The target is 7,8-dihydroneopterin aldolase.

Target sequence: MNDKIFLEGMRFYGYHGVLEAENEIGQIFLVDIYLTLDLKDAGESDSVFETVNYADVYEDVKEIMEGTPVNLLEHLAEHIAKRINSHYNRVMETRVRITKENPPIPGHYKGVGIEITRVNQS

Starting nanobody, numbered sequentially along the chain: QVQLVESGGGLVQAGGSLRLSCAASGYTSSIRTMGWFRQAPGKEREGVAAMNWNTGEPLYADSVKGRFTISRDKGKNTVYLQMDSLKPEDTATYYCAATSRFGFDSTDTQWGQGTQVTVSS

Predicted starting complex, target first:
Amino acid sequence: MNDKIFLEGMRFYGYHGVLEAENEIGQIFLVDIYLTLDLKDAGESDSVFETVNYADVYEDVKEIMEGTPVNLLEHLAEHIAKRINSHYNRVMETRVRITKENPPIPGHYKGVGIEITRVNQS
Amino acid sequence: QVQLVESGGGLVQAGGSLRLSCAASGYTSSIRTMGWFRQAPGKEREGVAAMNWNTGEPLYADSVKGRFTISRDKGKNTVYLQMDSLKPEDTATYYCAATSRFGFDSTDTQWGQGTQVTVSS
């Protein structure tokens, strides 16, 4: 199955990280999400009732990203994937990418981040 | 948790009207969206109408637009479905649904027991 709903380029201001500057000053985190599910029924019926509402997904992500600061992007991504997999019956797999565009880390790059994929086993 | 009780189903001739009611009880402060689904024998359950509980903004399946009207009484925690110009194809068990989400594809959607609507030709 390769059908997906996606939310790309979500931007959240947060205080996550292990560095004091990250916890005190904060930064923008970019989140990209790809949900694997069967879109055939919704596509054939034109029914808003046969799919996952991405406004609900956005609110789930926002709640986690704007919640209590955590140390690791891996923890944020895991929490998001678990939340989505547990809340939406149609979702088969959740892929989460989180990027720090301007981390307080020496170097020349556009950003640093992580990406995980979690199969929904419910 | 929220408990939902539907009423108002029955037998009606084609072209007729019925009004369904669904009263919500329990932890009703959590409700964001309420709506109606239906299931005909041998078919999958399908969405009919939904309403944002706070704004009253309705949403309808294409098959019922212009014939069905969803409404609410927030004071009674009750949602209604006015069904006009009924057709034999509208024959189904109608289920009330409530959720703390905008959409109904989530594990926190609560369902009523259903009420039968039969439209004779």

Every structure and outcome here is computed, and none comes from a binding experiment.

The first step changes the binder's arginine 101 to lysine and phenylalanine 102 to tyrosine, both in CDR3, and the variant ranks lower than the start. The substitutions keep a positive charge and an aromatic ring, respectively. Neither design can be placed reliably on the target, so contacts cannot explain the difference. The start is retained.

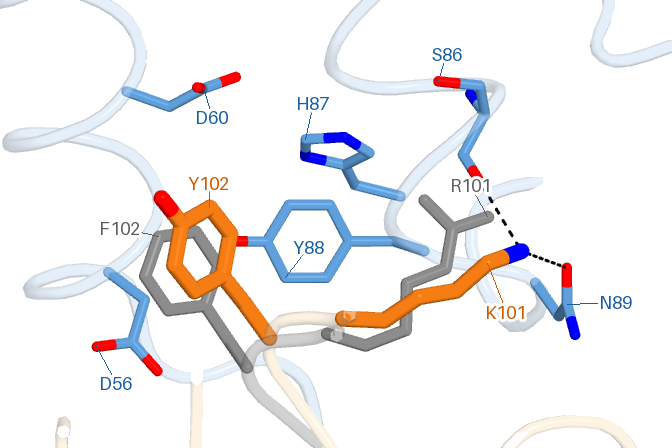
Substitutions to Lys101 and Tyr102 near target Asp56, Asp60 and His87, with the old binder overlaid on the new pose, old side chains gray, new ones orange and target residues blue. Here and below, any dashes link polar atoms that lie close in one sampled model; some don't hold up in repeat predictions, and the text doesn't count them.

Step two changes asparagine 54 to aspartate and leucine 59 to phenylalanine in CDR2, along with phenylalanine 102 to leucine. The modelled interface improves, making this the best design so far. A defined pose emerges, in which the backbones of Leu102 and Gly103 hydrogen-bond to target Asp56, while Ala50 and Phe104 rest against target Phe49. Binder Asp54 and Phe59 make no lasting contact, though any of the three substitutions could be responsible.

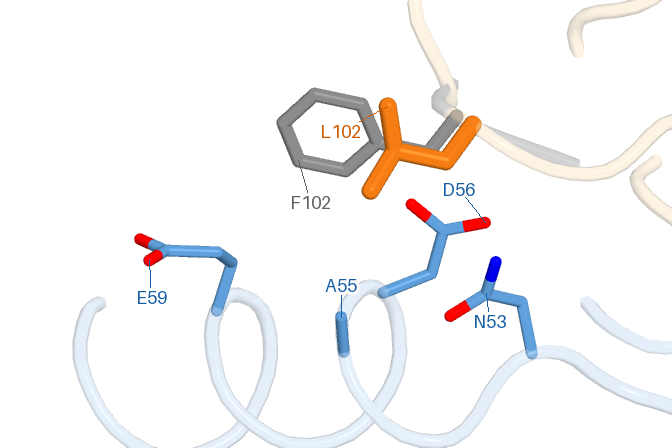
Phenylalanine 102 to leucine, beside target Asn53, Ala55 and Asp56.

Next come arginine 101 to phenylalanine, aspartate 105 to serine and threonine 107 to tyrosine. This variant ranks far lower, and its placement is uncertain. Arg101 had formed a salt bridge with target Asp60 and hydrogen bonds with target His87 and Tyr88, which a phenyl ring cannot reproduce. That is a plausible cause, although the other two positions also touched the target.

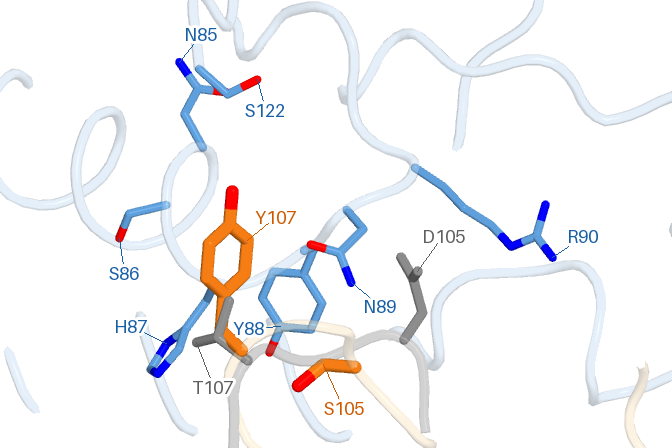
Substitutions to Ser105 and Tyr107, overlaid on the earlier pose near target His87, Asn89 and Arg90.

With leucine 102 to valine and aspartate 105 to arginine, the binder is predicted to bind much worse. Asp105 had lain against target Val52, Asn89 and Arg90, hydrogen-bonding to the backbone of the latter two. Reversing its charge beside a target arginine may help explain why no reliable pose remains.

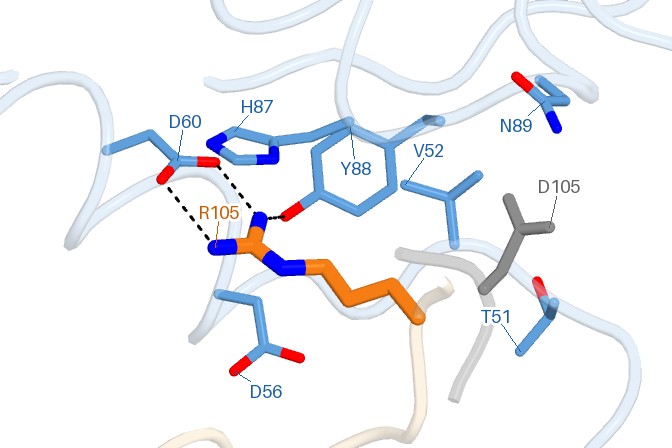
Aspartate 105 to arginine, with target Val52, Asp56 and Asn89.

Step five combines arginine 101 to histidine, serine 106 to histidine and aspartate 108 to glutamate. It underperforms in silico and has no clear pose. Ser106 only grazed target His87 and Asn89, and Asp108 had no regular partner. Suspicion therefore falls on position 101, where a shorter, mostly neutral histidine is poorly suited to pairing with target Asp60.

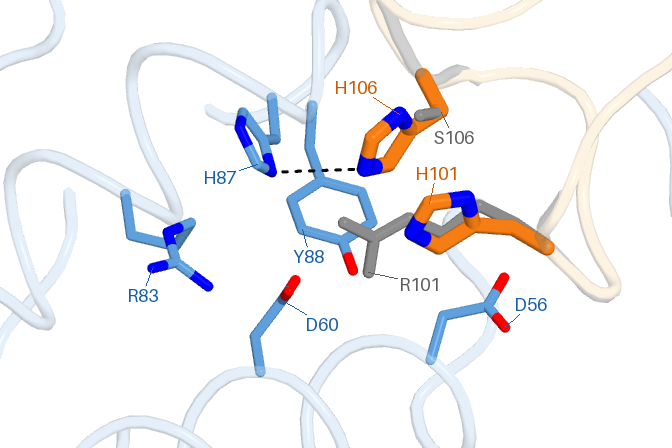
Substitutions to His101 and His106, near target Asp56, Asp60 and His87.

The sixth step changes alanine 50 to threonine in CDR2, leucine 102 to histidine and aspartate 108 to glutamate. By the model, the result is less likely to bind, and its position is unresolved. A branched, polar threonine may fit against target Phe49 less well than alanine did. Histidine retains the backbone that Leu102 used to bond to target Asp56, so its role is unclear.

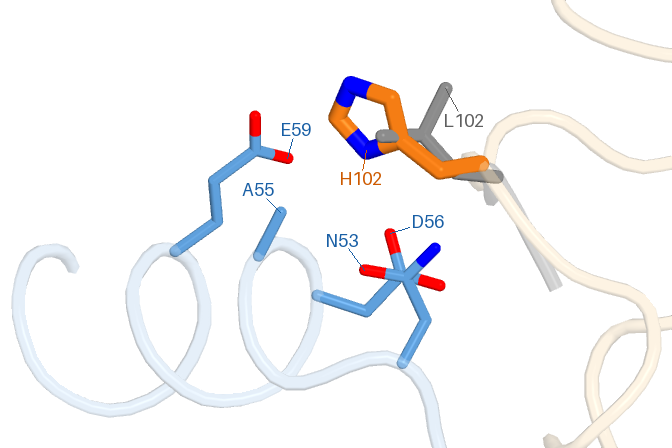
Leucine 102 to histidine, beside target Asn53, Asp56 and Glu59.

Step seven tries glycine 103 to glutamate, serine 106 to leucine and aspartate 108 to threonine. The modelled interface deteriorates sharply, leaving no dependable pose. Gly103 had brought its backbone close enough to bond to target Asp56. Glycine permits tight approaches and unusual backbone angles, so adding a side chain may disturb the loop, and an acidic one could also repel that aspartate.

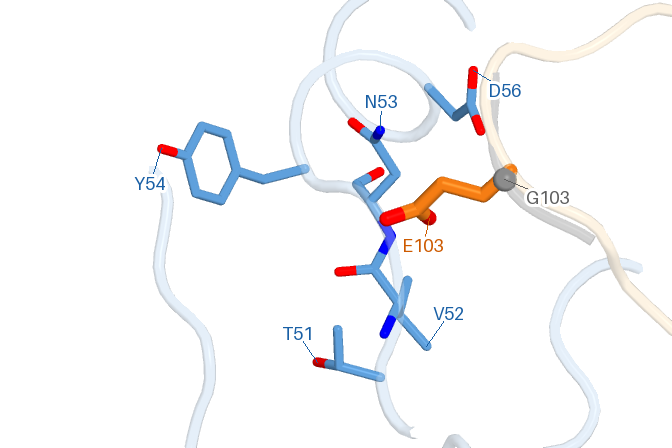
Glycine 103 to glutamate, overlaid on the earlier pose near target Asn53 and Asp56.

Changing leucine 102 to tyrosine and phenylalanine 104 to glycine gives a variant that ranks far lower. Glycine removes the ring that lay against target Phe49 and makes the loop more flexible. Either effect could contribute to the loss of a defined pose, as could the bulkier residue at 102.

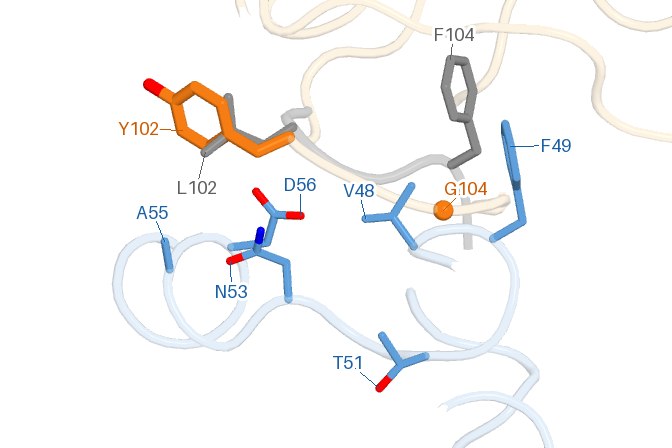
Substitutions to Tyr102 and Gly104, with target Phe49, Asn53 and Asp56.

In step nine, leucine 102 to glycine accompanies glycine 103 to glutamine and aspartate 108 to glutamate. Predicted binding is much worse, and the binder cannot be placed with confidence. Both residues whose backbones held target Asp56 have changed. Glutamine is neutral, so if position 103 is responsible, size or backbone shape fits this step and step seven better than charge alone.

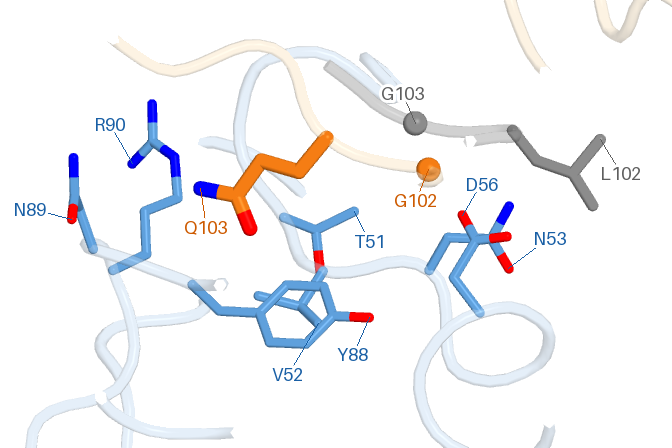
Substitutions to Gly102 and Gln103, near target Val52, Asn53 and Asp56.

The tenth step makes three substitutions: phenylalanine 59 to tyrosine, aspartate 105 to glutamate and threonine 107 to histidine. The variant ranks lower, without a settled pose. Glutamate's extra length may misalign the bonds Asp105 made to the target backbone. Thr107 had rested on target His87 and shared a backbone hydrogen bond with it, so that contact may also be involved.

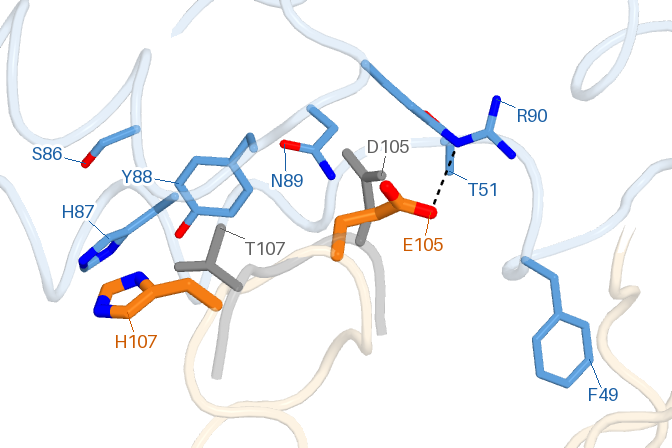
Substitutions to Glu105 and His107, with target His87, Asn89 and Arg90.

Step eleven changes aspartate 105 to tyrosine and serine 106 to arginine. The pair outperforms the best design so far in silico and is carried forward. Tyr105 trades the aspartate's bonds for new ones to target Asp56 and the backbone of target Asn53, while packing against target Val52, Asp56 and Tyr88. A ring tipped with a hydroxyl suits such a mix of nonpolar and polar neighbours.

Binder Leu102 also settles against target Asn53 and Asp56, while Thr107 loses its hold on target His87. Arg106 merely brushes target Asn89, which suggests that the tyrosine matters more.

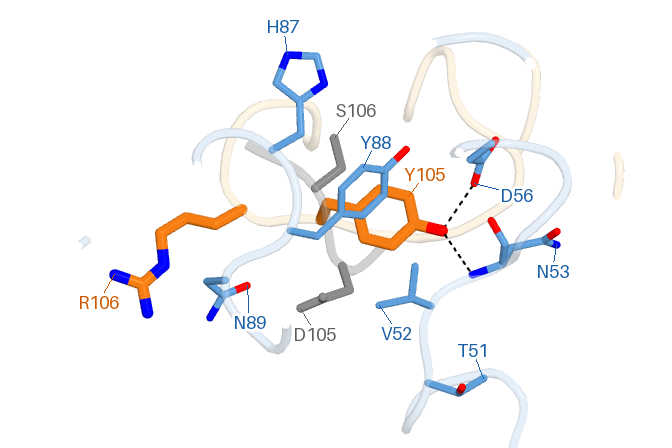
Substitutions to Tyr105 and Arg106, among target Val52, Asn53, Asp56, Tyr88 and Asn89.

The next variant carries arginine 101 to tyrosine, phenylalanine 104 to isoleucine and aspartate 108 to glutamate. It is far less likely to bind, by the model, and lacks a reliable pose. Tyrosine cannot replace the salt bridge to target Asp60, and isoleucine offers no flat face to target Phe49, so two anchors may be weakened at once.

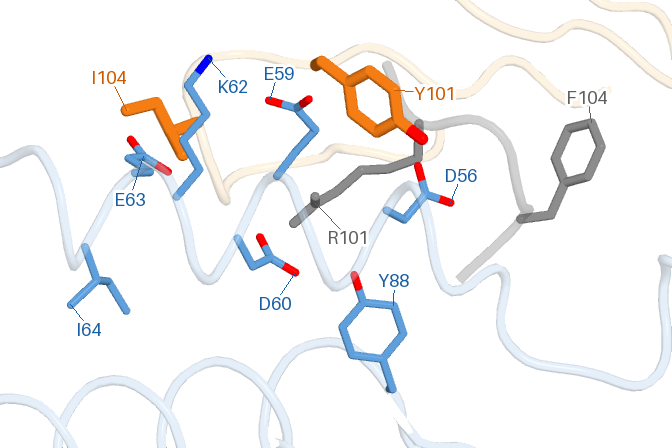
Substitutions to Tyr101 and Ile104, overlaid on the earlier pose near target Asp56, Asp60 and Tyr88.

Step thirteen changes alanine 50 to tryptophan, leucine 102 to methionine and tyrosine 105 to leucine. The design underperforms badly in silico, and its placement becomes uncertain. Tryptophan may be too large for the space alanine occupied beside target Phe49. Leucine, meanwhile, has no hydroxyl to offer target Asn53 or Asp56.

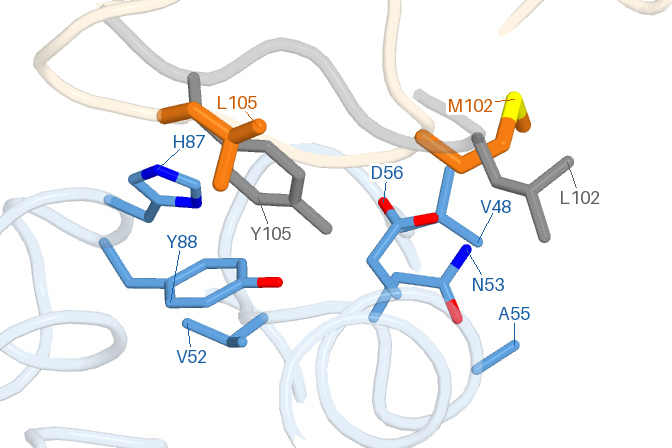
Substitutions to Met102 and Leu105, with target Val52, Asn53, Asp56 and Tyr88.

With phenylalanine 59 to leucine, glycine 103 to isoleucine and tyrosine 105 to leucine, the ranking falls steeply. No convincing pose is found. Phe59 had by now come to rest on target Val48, and both Gly103 and Tyr105 bonded to target Asp56. All three substitutions alter contacting residues, so their effects cannot be separated.

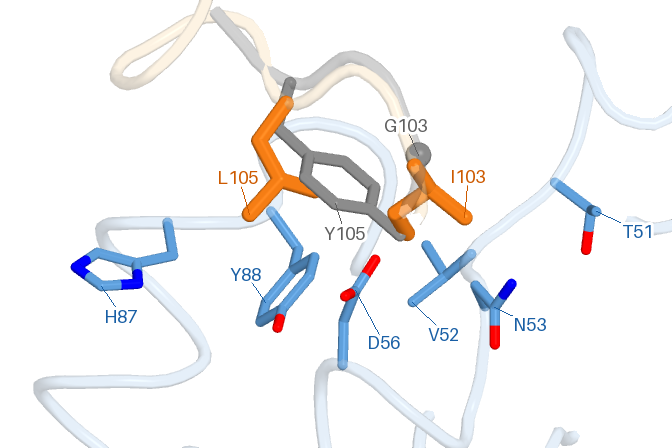
Substitutions to Ile103 and Leu105, overlaid on the earlier pose near target Val52, Asn53 and Asp56.

Step fifteen takes arginine 101 to phenylalanine, tyrosine 105 to phenylalanine and arginine 106 to leucine. The modelled interface deteriorates greatly and the pose is lost. Phe105 keeps the ring but lacks the hydrogen-bonding hydroxyl, and Phe101 cannot pair with target Asp60. This acidic stretch of target helix appears to need polar partners.

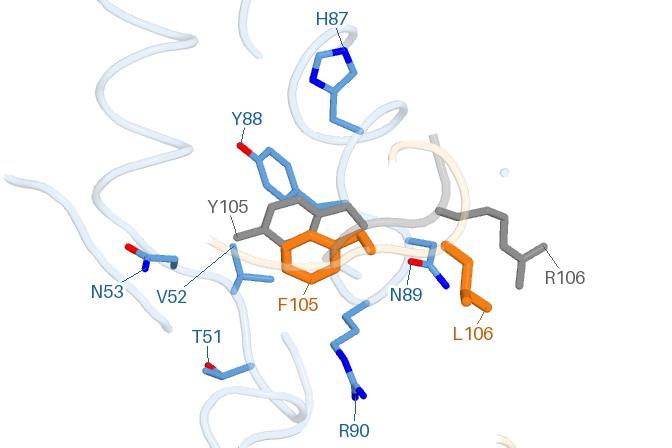
Substitutions to Phe105 and Leu106, overlaid on the earlier pose near target Val52, Tyr88 and Asn89.

The sixteenth step changes threonine 33 to asparagine in CDR1, arginine 106 to serine and threonine 107 to tyrosine. The variant is predicted to bind better and becomes the best design so far. Where the old residues only skimmed the surface, Ser106 hydrogen-bonds to target Asn89, and Tyr107 both packs against and hydrogen-bonds to target His87. Position 33 has no steady partner before or after.

Binder Phe59 gains contact with target Ser47, while Leu102 stops packing against target Asp56. Arg101 exchanges its bond to target His87 for one to the backbone of target Asp56. Tyr107 also appeared in step three, so that drop may reflect its accompanying substitutions.

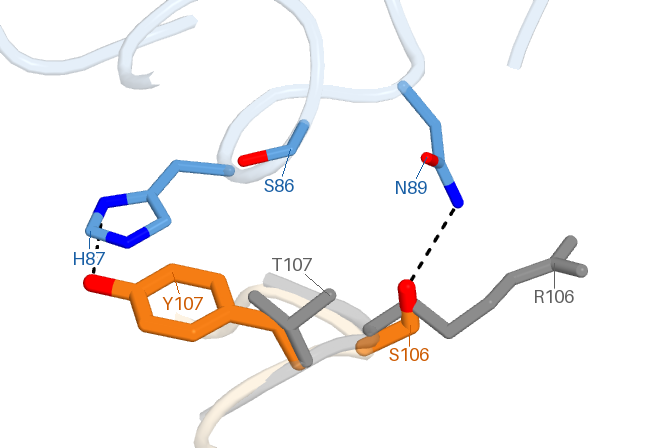
Substitutions to Ser106 and Tyr107, beside target Ser86, His87 and Asn89.

Step seventeen introduces phenylalanine 59 to tyrosine, arginine 101 to tyrosine and phenylalanine 104 to leucine. It ranks much lower, with no trustworthy pose. Arg101 had been forming salt bridges with both Asp56 and Asp60 of the target, which neutral tyrosine cannot do. Both replaced phenylalanines lay against target Phe49, so that packing may suffer too.

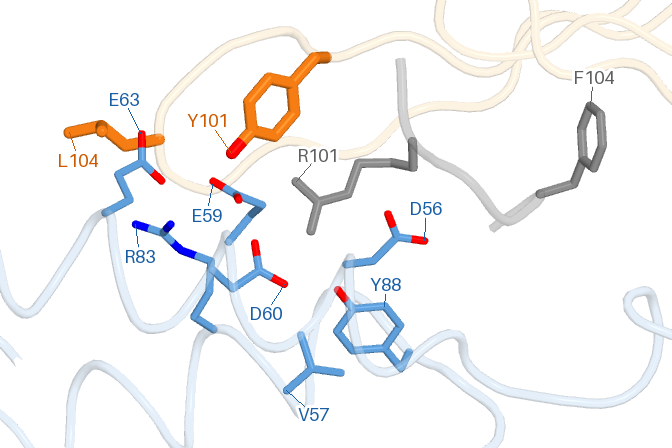
Substitutions to Tyr101 and Leu104, with target Asp56, Asp60 and Tyr88.

Step eighteen changes phenylalanine 59 to serine, leucine 102 to threonine and tyrosine 107 to isoleucine. Predicted binding is far worse, although the pose stays defined. Phe59 had covered target Ser47, Val48 and Phe49, whereas serine only grazes Val48. Ile107 still rests on target His87 but loses the hydrogen bond. Thr102 keeps leucine's contacts and adds a bond to target Asp56, which apparently cannot offset those losses.

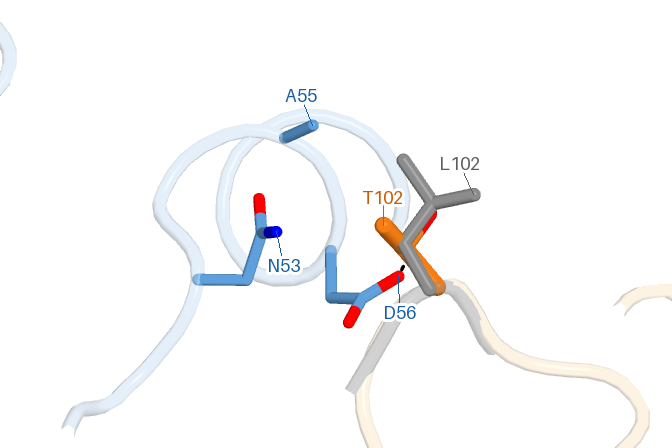
Leucine 102 to threonine, beside target Asn53, Ala55 and Asp56.

The best design overall comes from step sixteen. It ranks far higher than the start, with moderate confidence in its predicted interface, and carries the new residues Asn33, Asp54, Phe59, Leu102, Tyr105 and Tyr107.

Final sequence: QVQLVESGGGLVQAGGSLRLSCAASGYTSSIRNMGWFRQAPGKEREGVAAMNWDTGEPFYADSVKGRFTISRDKGKNTVYLQMDSLKPEDTATYYCAATSRLGFYSYDTQWGQGTQVTVSS

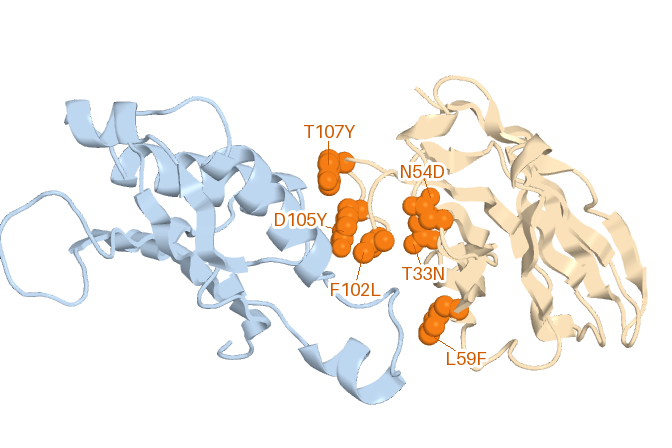
The final complex, with the target pale blue, the binder pale orange and side chains that differ from the start as orange spheres.

No substitution was tested alone, so this target's preferences are inferred. The predictions favor a CDR3 organized around the target's acidic Asp56 and Asp60, with arginine at 101 for salt bridges, leucine at 102 and glycine at 103 presenting their backbones, and tyrosine at 105 combining packing with hydrogen bonds. Target Phe49 is best served by nonpolar partners: framework Phe37, a small alanine at 50 and phenylalanines at 59 and 104. At target Asn89 and His87, the favored partners are serine at 106 and tyrosine at 107, both able to hydrogen-bond.

The predictions argue against replacing Arg101, adding a side chain at 103 or enlarging Ala50. They also disfavor giving up the rings at 59 and 104, or swapping either tyrosine at 105 or 107 for a purely nonpolar residue.